# Fitting a minibinder to a HEAT repeat surface

The site on this HEAT repeat domain-containing protein from Microcystis posed a mixed chemical problem: a binder had to cover exposed hydrophobic side chains while accommodating the charges beside them. All structures and binding effects described here were computed, and none was measured experimentally.

Target sequence: MPYLASCLSDTNPDIRIITAESIGKIGSEKAISYLIQSLQDTEVKVRVTATIALGEIGLEDVIPYLVNVCSDEDDSVRFSAVDALGKIGSRYAVN

Starting 73-residue minibinder: SSKEELEELEKENSEAIKEFRRAQRAPAKPAPPGDPDGSEADAVVERPRRKLTRLLAQIAEIFVELEESDESQ

Predicted complex (target, then binder):
């Protein structure tokens, strides 16, 4: 727990990006709490990465957070949130 | 044990972070100044980046596994 949070708070934004990507690949709901932290990052690329990772996890629990990300000031972050919501919606629509 | 494995991976990852930072700061070649997207810099860090990706995924996987055990009671 503390080590991964430390990496997500690293002063180097590329380390934060790589960490968020790696956490997202796990596909566990435990990853959600770490990625939510990254949604508040000052670096646009970190916010985009966290948004994509949450969409890949594909759990309904992330939907309210992604809806909130749709109001991000950055176009890339907003597009990523819409895309992630589409992935999750497609998953549930097929079922 | 999973705890010992986690500690070893964390140690390896800390070294890999140093590797990645060194690769980012590698001296620029006397290359044309018109490299607009920095694609050569991305190639330099690609291998260290992949190593970090693998290590961080392993660390996160074991950590989640340990947390799930504790919460299952």
């Amino acid at each position: 727990m503390p080590y991964l949070a430390s990496c997500l708070s690293d002063t180097n934004p590329d380390i934060r990006i790589i960490t968020a990507e790696s956490i997202g690949k796990i596909g566990s709901e435990k990853a959600i709490s770490y990625l939510i932290q990254s949604l508040q990052d000052t670096e646009v690329k970190v916010r985009v990465t966290a948004t994509i990772a949450l969409g890949e996890i594909g759990l309904e629990d992330v939907i309210p957070y992604l809806v909130n990300v749709c109001s991000d000031e950055d176009d890339s972050v907003r597009f990523s949130a819409v895309d992630a919501l589409g992935k999750i919606g497609s998953r549930y629509a097929v079922n | 044990s999973s705890k010992e494995e986690l500690e070893e991976l964390e140690k390896e990852n800390s070294e890999a972070i140093k590797e990645f930072r060194r690769a980012q700061r590698a001296p620029a070649k006397p290359a044309p100044p018109g490299d607009p997207d920095g694609s050569e810099a991305d190639a330099v860090v690609e291998r260290p980046r992949r190593k970090l990706t693998r290590l961080l995924a392993q660390i996160a996987e074991i950590f989640v596994e340990l947390e799930e055990s504790d919460e299952s009671q």

Binder helix 1 ran past target Y3, D10 and I15, while helix 2 crossed target I18, L4, I26 and K30. Each step applied several mutations to the current lead, the best design so far, so explanations for single residues are inferences.

## Step 1: T53L, A57I, E61R, F63E

These helix 2 mutations were predicted to be beneficial and were carried forward. Binder L53 gained packing against target I18, E21 and S22, I57 against S22 and K25, and R61 against I26. That added coverage probably outweighed the contacts with target M1 and Y34 lost through F63E.

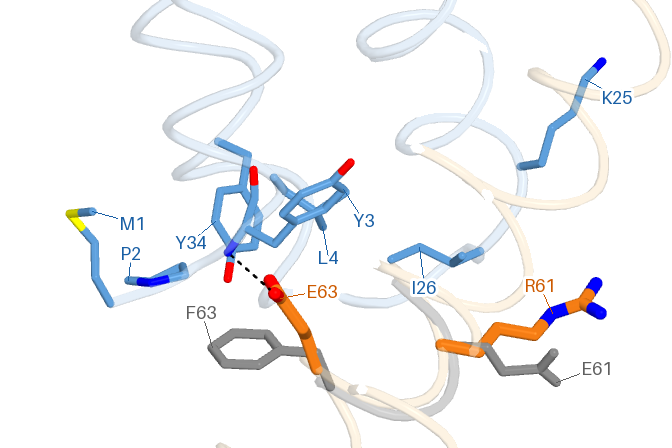
F63E and E61R near target L4, I26 and Y34, with old side chains gray, new ones orange and target residues blue. Each close-up shows one of several predicted models, with close polar atoms joined by dashes; only those that persist from model to model count as bonds in the text.

## Step 2: I17M, L52W, L53K, V64Y

The variant scored far below the current lead and could not be placed reliably on the target. Binder L52 and L53 had both covered target I18, where a bulky indole or a charged lysine may have fitted poorly.

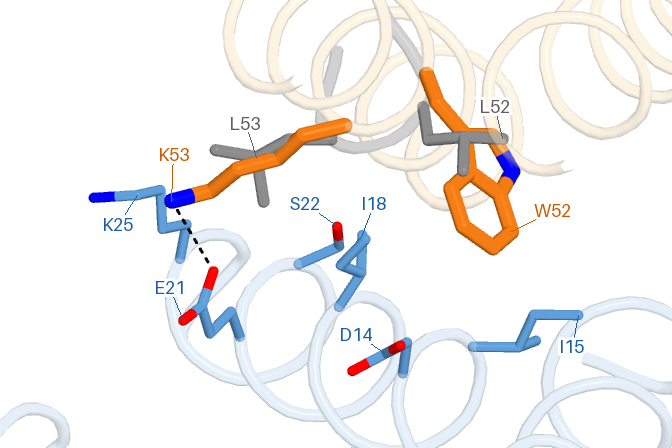
L53K and L52W near target I18, E21 and S22.

## Step 3: L56N, I59K, R61I, E67Y

This set was expected to reduce affinity sharply, and no dependable binding mode emerged. Binder L56 had rested on target I18 and T19, and I59 on Y3 and L4. Burying polar replacements there would presumably cost hydration with little in return.

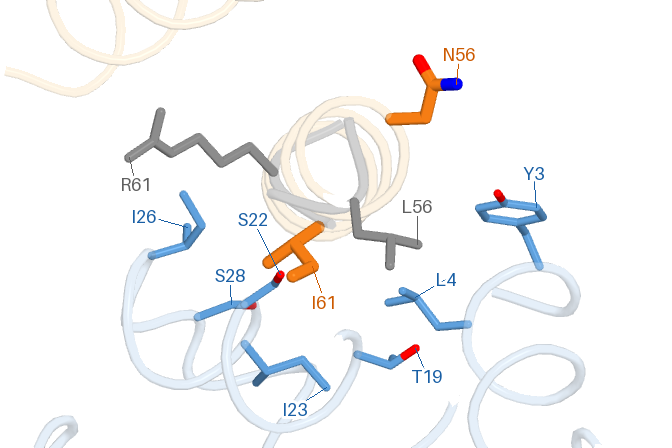
R61I and L56N near target T19, S22 and I26.

## Step 4: I17F, F20Y, R61Y, E67K

The combination was computed to be unfavorable. On helix 1, binder F17 additionally reached target C7, but Y20 kept only D14, giving up I15 and I18. Binder Y61 also drew away from target I26. Uncovering these isoleucines plausibly outweighed the gain.

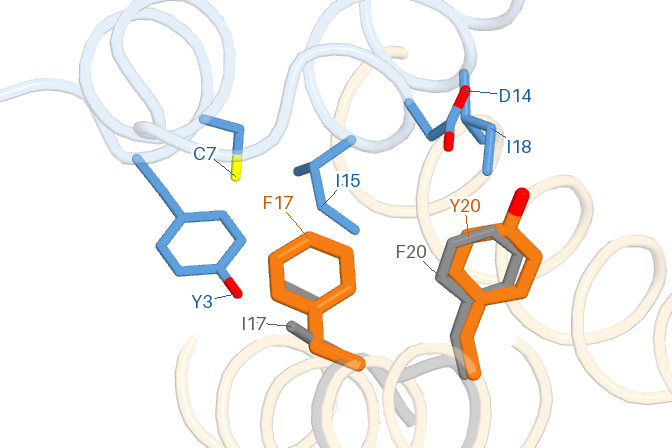
F20Y and I17F near target C7, D14, I15 and I18.

## Step 5: S14N, R21Y, L56F, E71Y

By the score, this design was inferior to the current lead. Binder F56 extended its reach to target L4, C7 and S22, but the new tyrosines sacrificed salt bridges to target D10 and K30. Binder L53 and V64 also lost contacts, suggesting that the larger ring shifted helix 2.

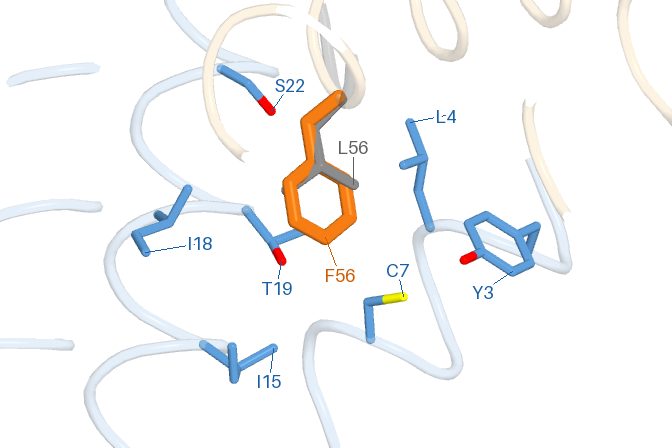
L56F among target L4, C7, I18, T19 and S22.

## Step 6: S14R, R21E, E68D, S72A

These mutations were predicted to be neutral and were not kept. Binder E21 traded a salt bridge with target D10 for like-charge proximity and a hydrogen bond to N12, while S14R removed a hydrogen bond to target Y3. A new salt bridge from binder D68 to target K30 may have compensated.

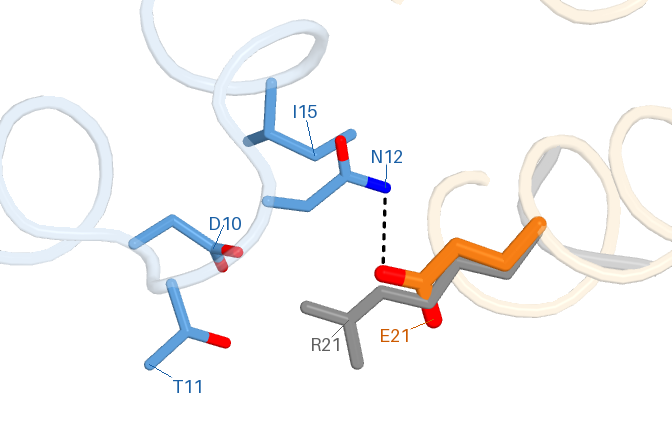
R21E beside target D10 and N12.

## Step 7: E8D, R21E, G38I, V64L

Expected to enhance affinity, this set became the current lead. Binder V64 had touched target K30, whereas the longer L64 also reached I26, A31 and Y34. This fuller packing was the likeliest cause, since binder D8 and loop residue I38 made no lasting target contact, and R21E repeated its earlier trade. Binder E63 also gained a hydrogen bond to the target L4 backbone.

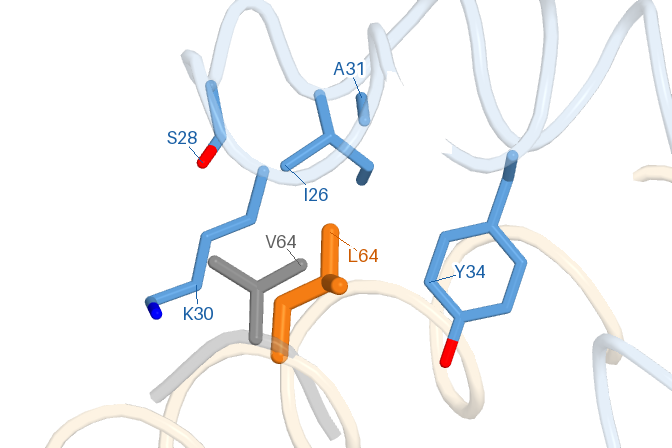
V64L among target I26, K30, A31 and Y34.

## Step 8: E10Q, L52Y, E63K, E68R

The prediction was strongly deleterious, leaving the binding geometry uncertain. Binder E63 had hydrogen-bonded to the backbone of target Y3 and L4, and lysine cannot replace a carboxylate as an acceptor. E68R may also have repelled target K30.

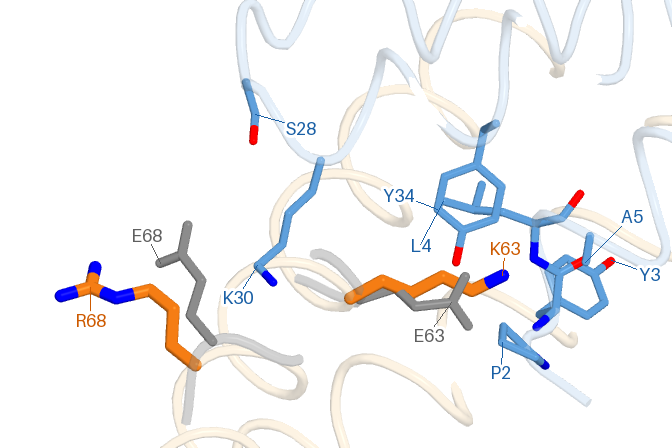
E63K and E68R laid onto the current lead's pose, near target Y3, L4 and K30.

## Step 9: E15Q, E21R, E46R, A60I

This variant scored below the current lead. Binder R21 regained its salt bridge to target D10, and I60 added target S22 and I23 to its contacts. However, binder L53 lost its backbone hydrogen bond to target S22, and I59 left target L4, so isoleucine may have crowded a space suited to alanine.

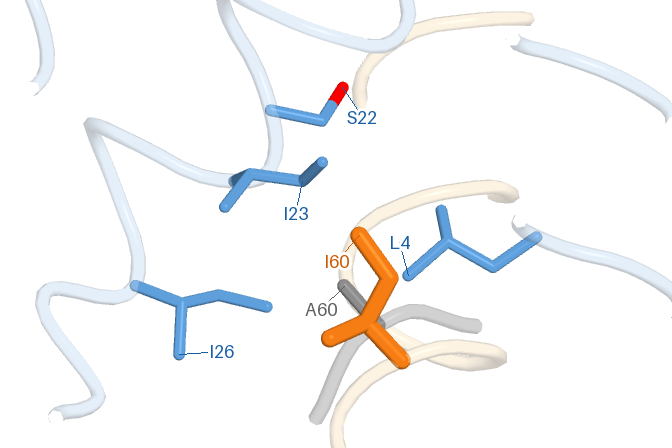
A60I among target L4, S22, I23 and I26.

## Step 10: R49H, L56S, E68W, E71G

A large reduction in affinity was expected, and no trustworthy complex was obtained. Binder R49 and E71 had formed salt bridges with target E21 and K30, respectively. Removing these along with the central leucine probably weakened helix 2's whole contact face.

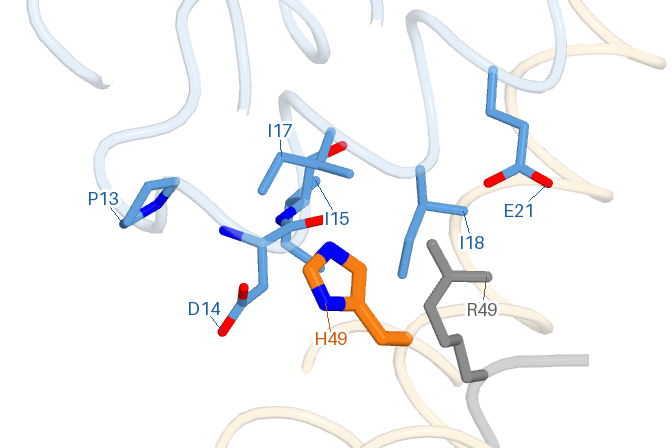
R49H superimposed on the current lead's pose, near target I18 and E21.

## Step 11: N13E, I57L, R61K, E67D

These mutations were computed to be highly unfavorable. Binder positions 13 and 14 lost hydrogen bonds to target Y3, and the shorter D67 lost the one to Y34. Binder L57 shifted from target S22 toward I26, and F20 left target I18. These modest losses may have added up, though they did not clearly explain so large a drop.

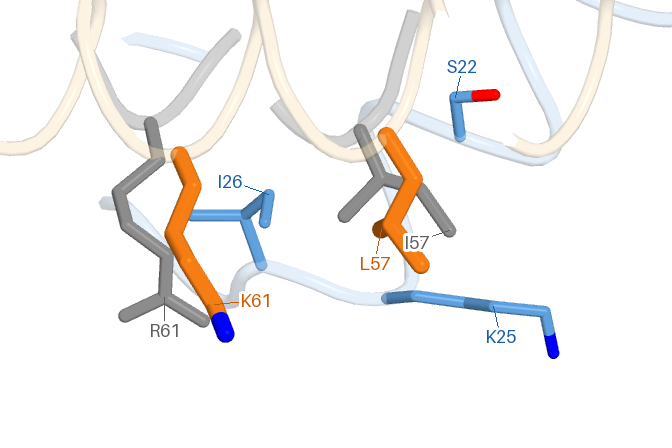
I57L and R61K beside target S22, K25 and I26.

## Step 12: N13H, L52H, L53M, E67Q

The result was far inferior by the score. Binder H13 kept its hydrogen bond to target Y3, but H52 set a polar ring against target I15 and I18, a likely mismatch. Binder M53 and Q67 also lost hydrogen bonds to target S22 and Y34, respectively.

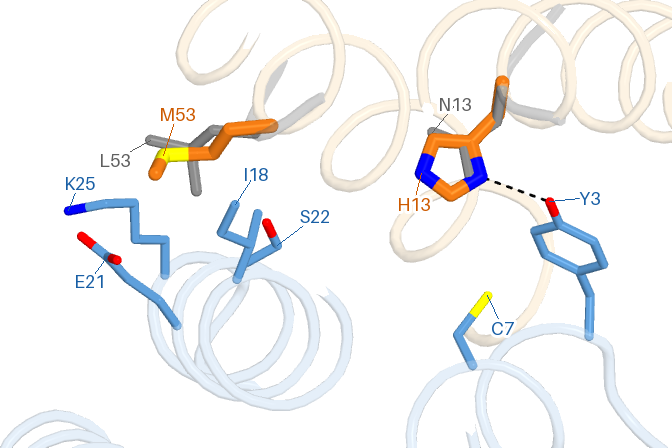
L53M and N13H near target Y3, I18, E21 and S22.

## Step 13: S14R, I17K, A60G, E71A

The design scored about level with the current lead, which was retained. Binder K17 formed a salt bridge with target D10 while still covering I15, as lysine's long stem allows. That perhaps offset the lost salt bridge to target K30, the lost hydrogen bond to Y3 and glycine's sparse packing.

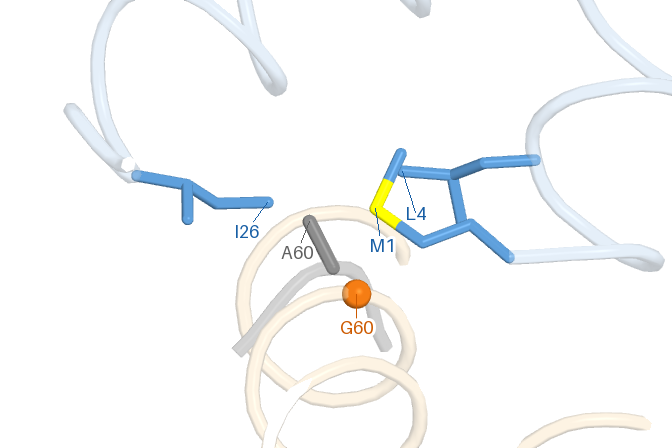
A60G near target M1, L4 and I26.

## Step 14: E10V, L56N, I59E, E68W

This set was predicted to be severely deleterious, with no reliable placement of the binder. As in step 3, binder positions 56 and 59 became polar, which probably suited target Y3, L4 and I18 poorly.

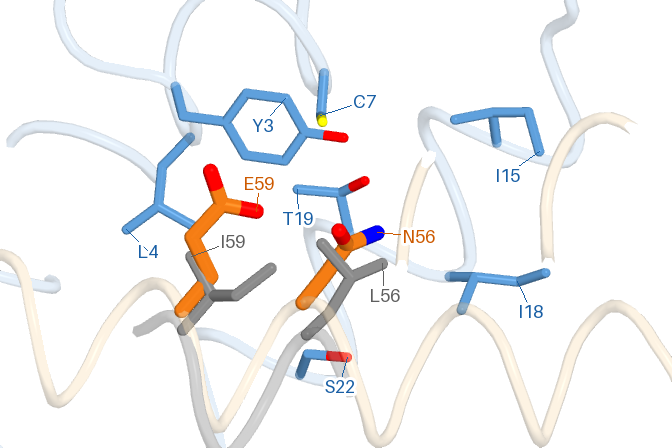
L56N and I59E laid onto the current lead's pose, near target Y3, L4, I18 and T19.

## Step 15: L52E, L56I, I57L, E68Q

The variant fell far below the current lead by the score, and its contacts could not be assigned. L52E introduced a charge where leucine had covered target I18, a plausible penalty. The isomer swaps preserved hydrophobicity but may have disturbed the fit.

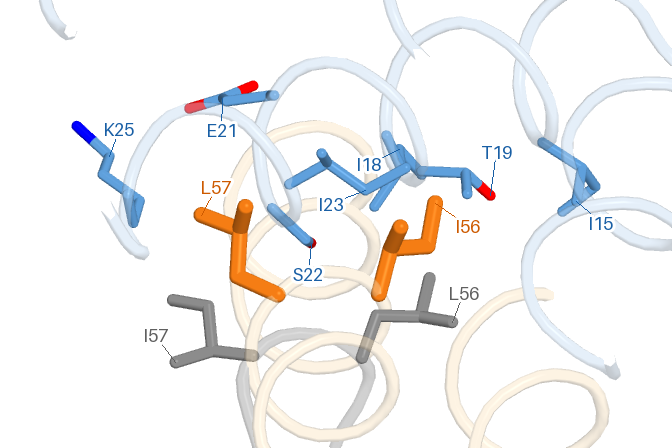
L56I and I57L overlaid on the current lead's pose, near target I18, T19, S22 and K25.

## Step 16: Q24N, S39R, I57E, S69A

These mutations were expected to reduce affinity. The shorter binder N24 kept a hydrogen bond to target D14 but missed N12. Binder E57 left target S22 and touched K25 without forming a salt bridge, so its charge apparently bought little. Binder R39 and A69 had no persistent target contact.

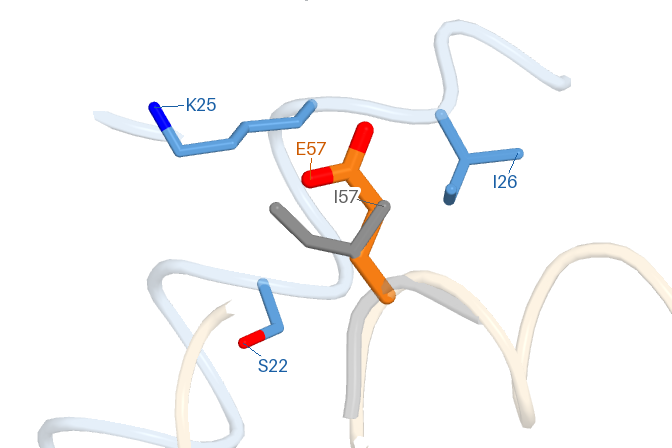
I57E beside target S22, K25 and I26.

## The resulting design

The overall best came from step 7 and carried E8D, R21E, G38I, T53L, A57I, E61R, F63E and V64L. It scored above the start, and its interface was predicted with moderate confidence.

Final sequence: SSKEELEDLEKENSEAIKEFERAQRAPAKPAPPGDPDISEADAVVERPRRKLLRLLIQIARIELELEESDESQ

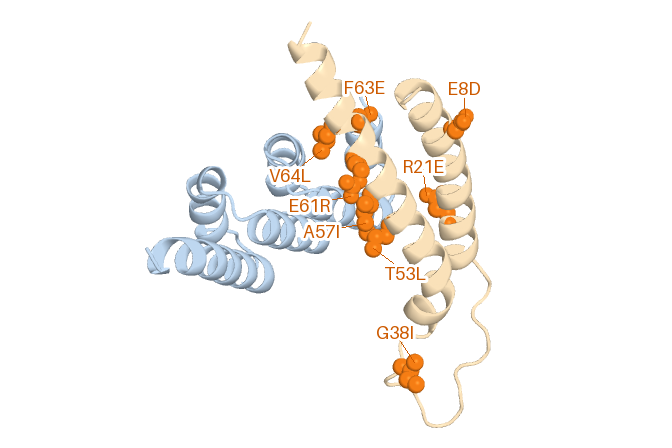
The final complex, with the target pale blue, the binder pale orange and side chains that differ from the start as orange spheres.

## What this target wants from a binder

The predictions favored an aliphatic face on binder helix 2: L52, L53 and L56 over target I18, I57 against target S22 and K25, and I59 against target Y3 and L4. They also favored a small residue at binder position 60, and a leucine at 64 reaching target I26, A31 and Y34. On helix 1, binder F20 covered target I15 and I18.

Around this core, the favored design placed hydrogen-bonding side chains at binder positions 13, 14, 24, 63 and 67, with R49 and E71 opposite target E21 and K30. Binder position 21 tolerated either charge. Although no mutation was tested alone, the predictions argued most consistently against polar residues at binder positions 52, 56 and 59, and against added bulk at 52.